The target was a protein from the archaeal class Thermoprotei that contains a transport-associated OB type 1 domain. Its binding site lay mostly across beta strands, with contributions from nearby loops and a helix, and mixed hydrophobic side chains with charged ones.

Target sequence: MPVRENIIDARFSGREVEFKVMGVNEPIRGLIDEVSRYEIGLRVKDKAYVIYRHAILTAKVEPTELHGFSAEQLNDTVINSEFIGSEIEIHLIDGSVVSGTLIKISKYEIGVKSGDEGLVIPKSSISYVVIVKTQ

The starting design was a 63-residue minibinder that met this site with its first and third helices: NEEIIAAMVEEIDRLIRMLADGENKEEVIEELERLLDEAEKMEVSDSFSVYLLFAFRFVRRAQ

All structures and binding changes described here were computed, and none was confirmed by measurement. Each step edited the best design so far, called the incumbent, and only improvements were carried forward.

## Step 1: F48K

Binder F48, in helix 3, rested against target D46. In predicted binding, F48K was a setback from the incumbent. The lysine formed a salt bridge with that aspartate, but helix 1 lost contacts with target L31, K45 and D46, which may have outweighed the gain.

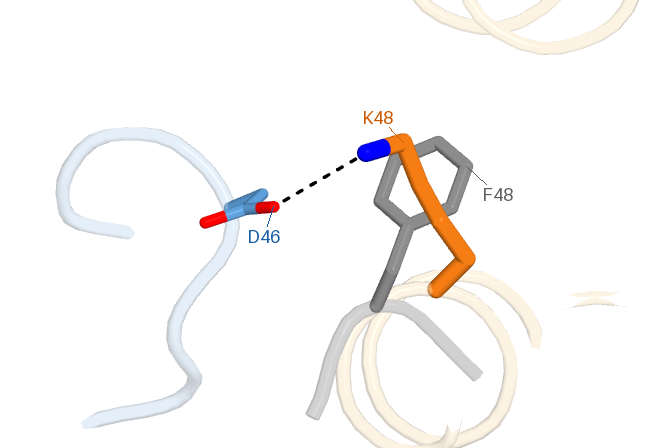
F48K beside target D46, with the old side chain in gray, the new one in orange and the target in blue. Dashes in these pictures mark polar contacts in a single prediction; the text goes by what most predictions agree on, which may be fewer bonds.

## Step 2: V50M

Binder V50, also in helix 3, sat among target A48, I131, K133 and T134. The V50M form was predicted to perform worse than the incumbent. It could not be placed reliably on the target, perhaps because methionine was too long for the space.

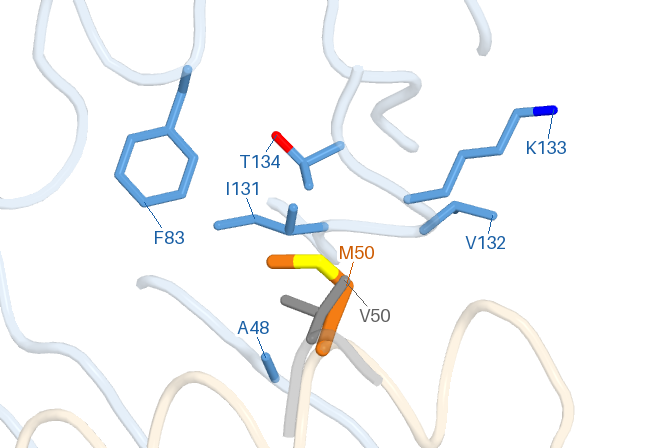
V50M among target A48, F83, I131, K133 and T134.

## Step 3: V50I and R61M

V50I enlarged the same valine, while R61M removed a helix 3 arginine that touched target E34 and held D33 by a salt bridge and a hydrogen bond to its backbone. The model estimated that the pair greatly diminished binding. No trustworthy complex emerged, and crowding, the lost charge or both could have been responsible.

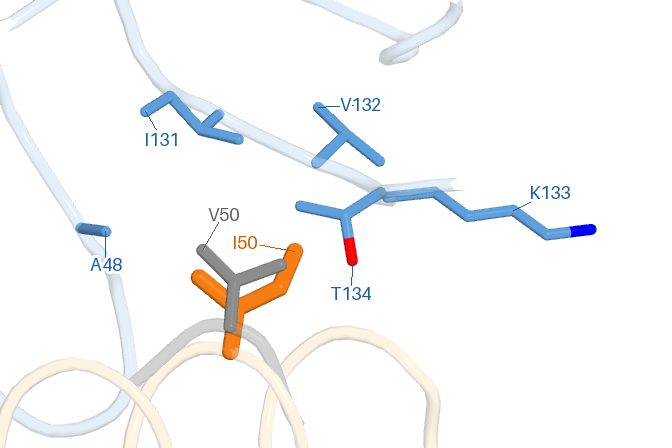
V50I with target A48 and I131 through T134.

## Step 4: D13N

Binder D13, in helix 1, lay against target L31. The predicted effect of D13N on binding was neutral, so it was set aside. The similarly sized asparagine kept that contact, which probably needed no charge.

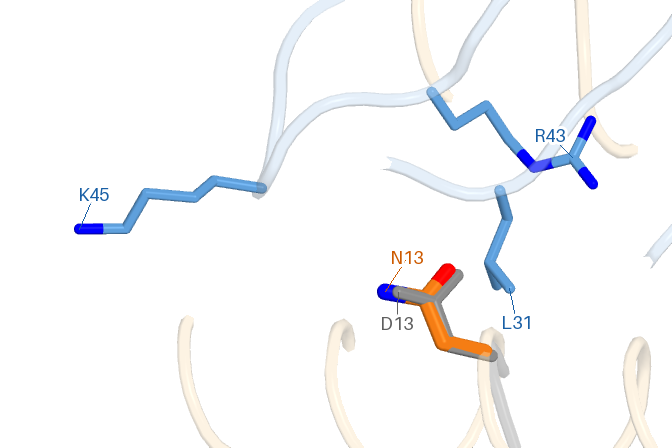
D13N near target L31, R43 and K45.

## Step 5: L53H

Binder L53, in helix 3, only grazed target T134. With L53H, modelled binding held about steady. Histidine made a hydrogen bond to target E82, but such a bond may gain little when both partners could bond to water instead.

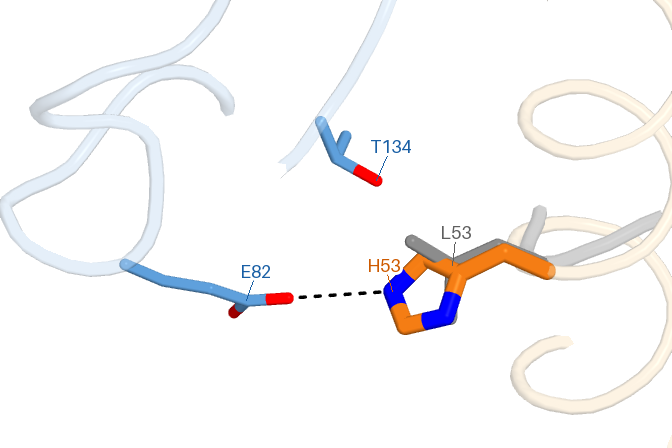
L53H with target E82 and T134.

## Step 6: Y51F and F54W

In helix 3, binder Y51 touched target R43 and D46, while F54 nestled among target D33, R43, A48, F83 and I131. In computed binding, Y51F with F54W fell far behind the incumbent. The binder's placement became uncertain. Either the missing hydroxyl or the bulkier ring might have been the cause.

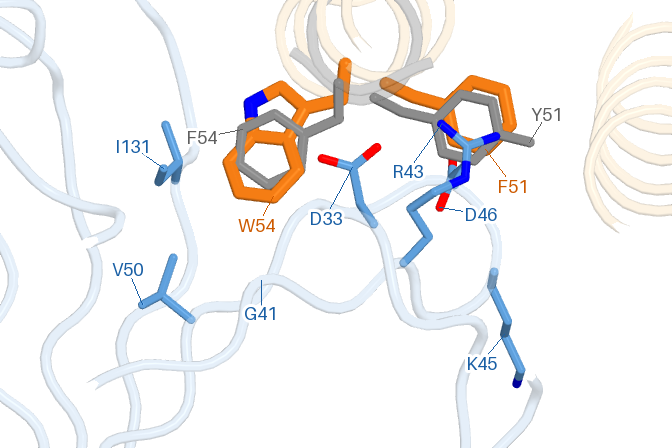
Y51F and F54W amid target D33, R43, D46 and I131.

## Step 7: F54V

F54V put a small, branched side chain in place of the ring that spanned target D33 to I131. This form was predicted to perform far worse than the incumbent. It had no dependable bound structure, and valine probably could not fill the space that phenylalanine had occupied.

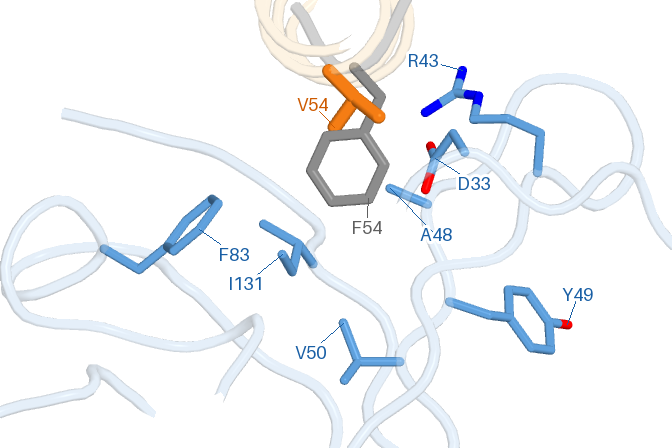
F54V surrounded by target D33, R43, A48, F83 and I131.

## Step 8: Y51E

Y51E replaced the binder tyrosine lying against target R43 and D46 with an acid. The model estimated that this sharply diminished binding. No clear docking arrangement remained. Glutamate offered no ring for packing, and the target's aspartate may have repelled it.

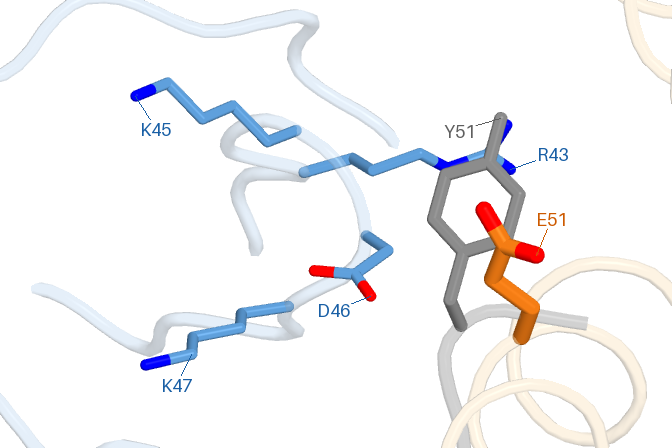
Y51E beside target R43, K45, D46 and K47.

## Step 9: F48I

F48I exchanged the binder ring on target D46 for a branched hydrophobic side chain. The computed effect on binding was severely detrimental. The variant's position was unresolved, but with lysine also losing here, the flat ring seemed to matter beyond hydrophobicity alone.

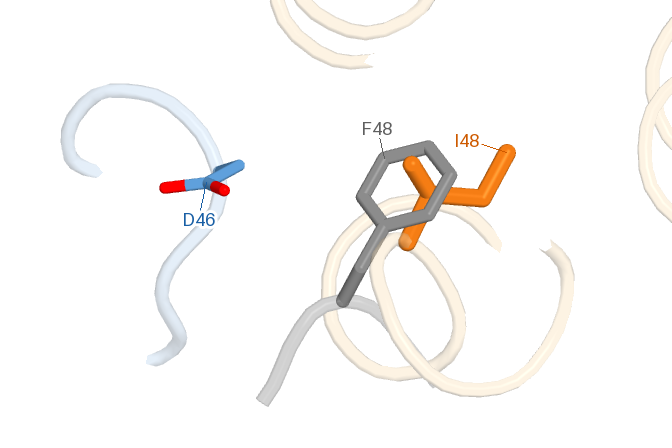
F48I, overlaid on the incumbent's pose, beside target D46.

## Step 10: V50A

V50A trimmed the binder valine that touched target A48, I131, K133 and T134. Modelled binding rose, and this design became the incumbent. Alanine touched only target I131, but binder F54 gained contacts with target G41 and L42, and binder I5 reached target D46. A smaller side chain may have let helix 3 settle more snugly, consistent with the losses in designs carrying methionine or isoleucine here.

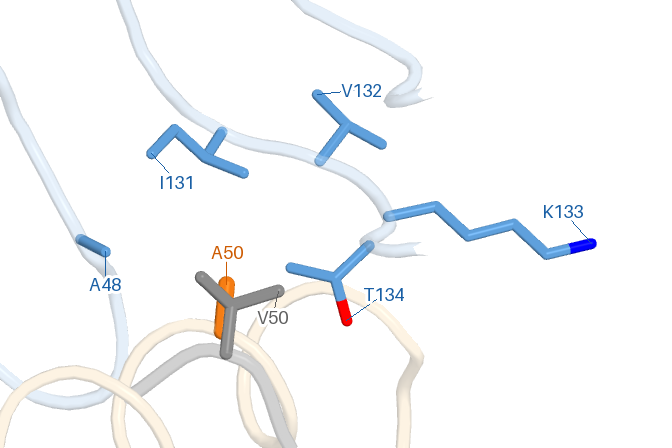
V50A facing target A48 and I131 through T134.

## Step 11: D13N and R61L

D13N altered the binder aspartate on target L31, while R61L removed the arginine that gripped target D33 and touched E34. In predicted binding, the pair was a large setback. The complex could not be modelled with confidence. Since D13N alone had been neutral in an earlier background, losing the arginine was the likelier cause.

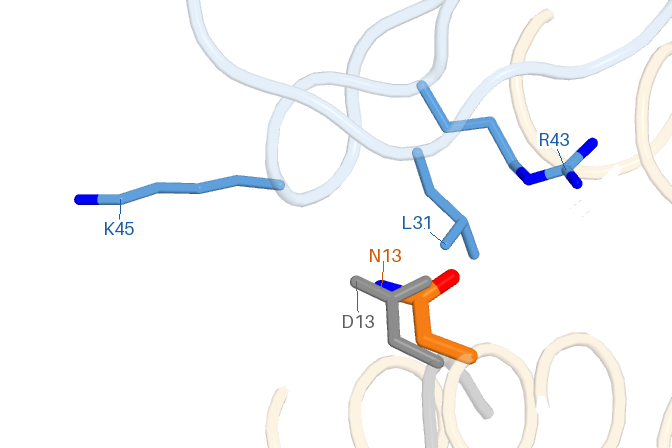
D13N alongside target L31, R43 and K45.

## Step 12: D46W

The binder's own D46, in helix 3, leaned on target K133. The D46W form was predicted to perform much worse than the incumbent. Tryptophan still touched that lysine, so the contacts did not explain the drop. Aspartate may have supplied a charge attraction or stabilized the beginning of its helix.

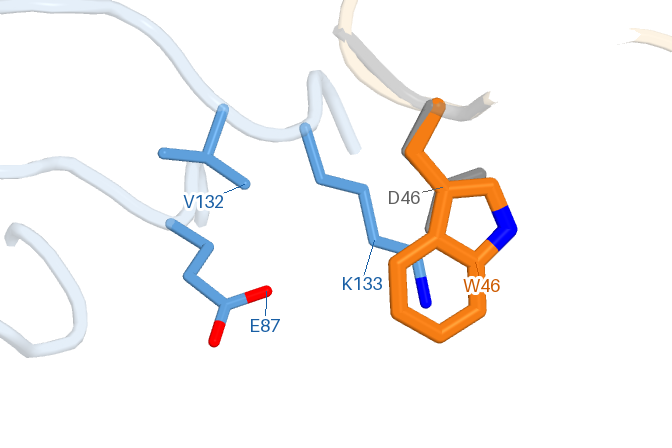
Binder D46W near target E87, V132 and K133.

## Step 13: I16S

Binder I16, in helix 1, pressed against target R43. The model estimated that I16S boosted binding, and it joined V50A in the incumbent. Serine made a hydrogen bond to that arginine, plausibly suiting its charged tip better than a hydrocarbon had. Among other shifts that may have contributed, binder R57 traded a salt bridge with target D33 for one with E82 and reached F83.

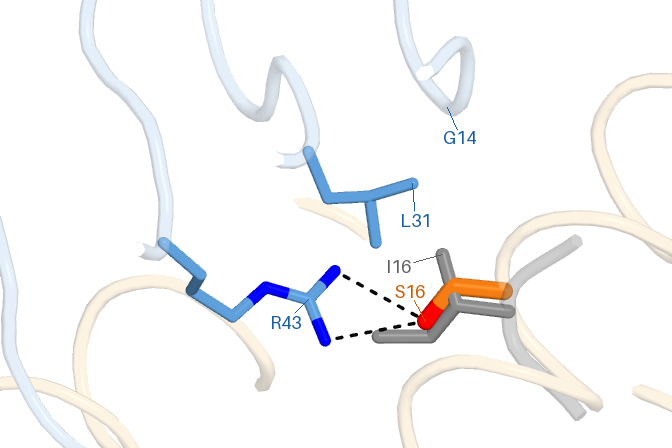
I16S with target G14, L31 and R43.

## Step 14: D13N and S47E

Binder D13 now touched target L31 and formed a salt bridge with R43, while binder S47, in helix 3, made a backbone-to-backbone hydrogen bond with target V132. The predicted effect of D13N with S47E was favorable, and both were kept.

Binder N13 stayed on target L31 and hydrogen-bonded to R43. Binder E47 preserved the backbone bond, packed against target V132 and K47, and added a salt bridge to that lysine. These additions offered a plausible reason, though neither edit was tested alone in this background.

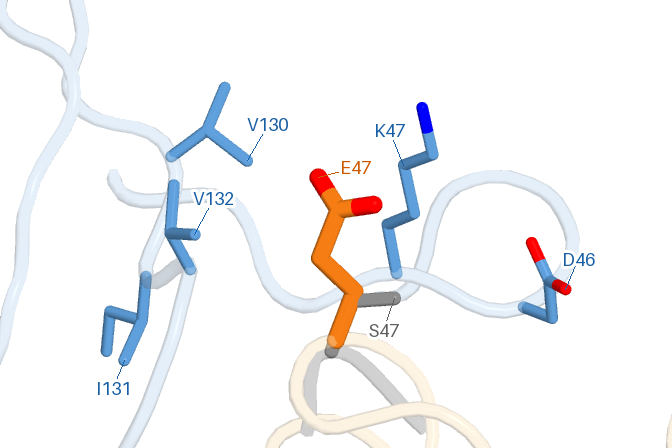
S47E beside target D46, K47 and V130 through V132.

## Step 15: E30A and D46N

Binder E30, in helix 2, had no lasting contact with the target, while binder D46 touched target K133. With E30A and D46N, modelled binding dropped steeply. Alanine remained outside the interface and asparagine kept the lysine contact, but binder R61 lost its salt bridge to target D33. As with D46W, losing the aspartate may have mattered, although E30A could have shared the blame.

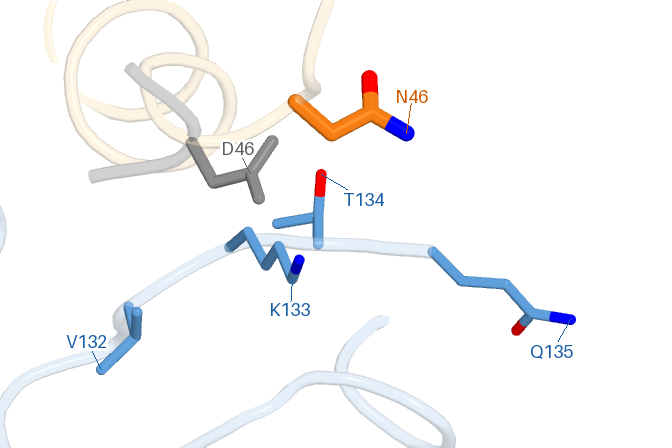
Binder D46N near target V132 through Q135.

## Step 16: E47W and L53N

Binder E47 engaged target K47 and V132, and binder L53 now rested on target T134. In predicted binding, E47W with L53N was neither a gain nor a loss, so the incumbent stayed. Both new residues kept those neighbors, and the backbone bond survived without the salt bridge. That bridge thus seemed dispensable, unless tryptophan's packing or L53N compensated.

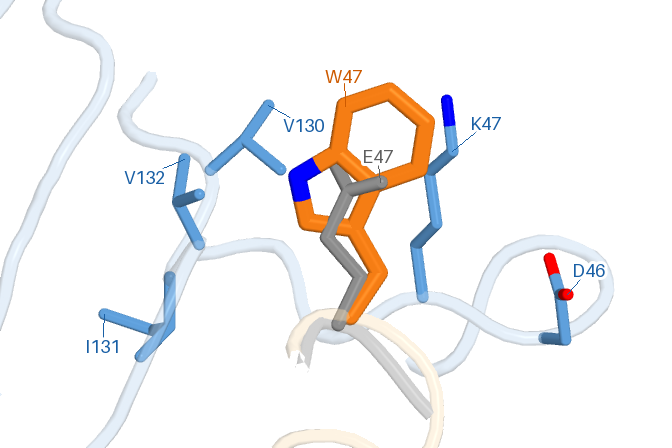
E47W with target D46, K47 and V130 through V132.

## Step 17: F54A and F58D

Binder F54 sat among target D33, G41, L42, A48, V50, F83 and I131, while binder F58, a turn along helix 3, covered target S13, G14 and D33. The form with F54A and F58D was predicted to perform far worse than the incumbent. No reliable binding geometry was found. Losing both rings probably stripped away much of the packing, and the new acid may have repelled target D33.

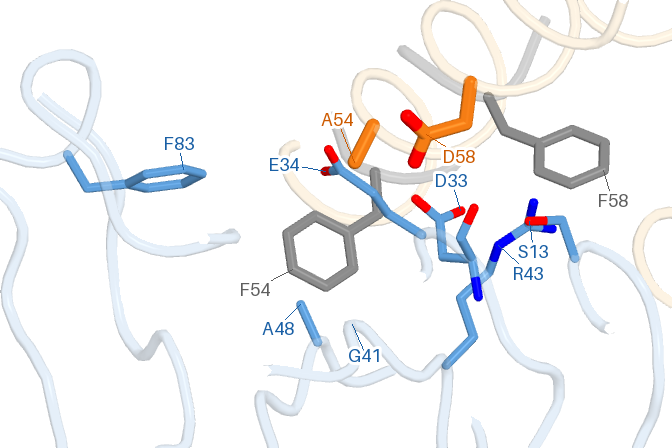
F54A and F58D, overlaid on the incumbent's pose, with target S13, D33, A48 and F83.

## The design and its interface

The best design carried V50A, I16S, D13N and S47E, and was predicted to bind far better than the start, with a confidently modelled interface.

Final sequence: NEEIIAAMVEEINRLSRMLADGENKEEVIEELERLLDEAEKMEVSDEFSAYLLFAFRFVRRAQ

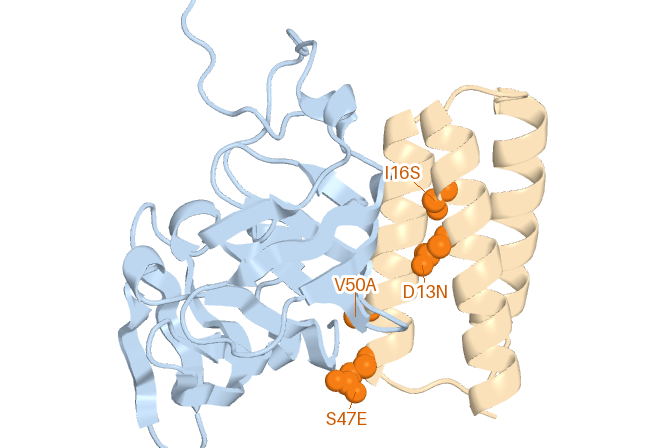
The whole final complex, with the target in pale blue, the binder in pale orange and the changed side chains as orange spheres.

The predictions favored an aromatic face on binder helix 3, with F54 at its center, F48 and Y51 against the target's D46 loop, and probably F58, which was never edited alone. Beside these rings, binder position 50 did best with a small alanine.

Around that core, they favored polar partners: binder S16 and N13 hydrogen-bonding to target R43, binder D46 beside target K133, and binder R61 paired with target D33 and E34, though the arginine was tested only in combinations. Binder position 47 kept its backbone bond to target V132 with varied side chains, and position 53 was also tolerant. The changes to avoid, by these predictions, were replacing the rings, enlarging position 50 and removing the charges at binder positions 46 and 61.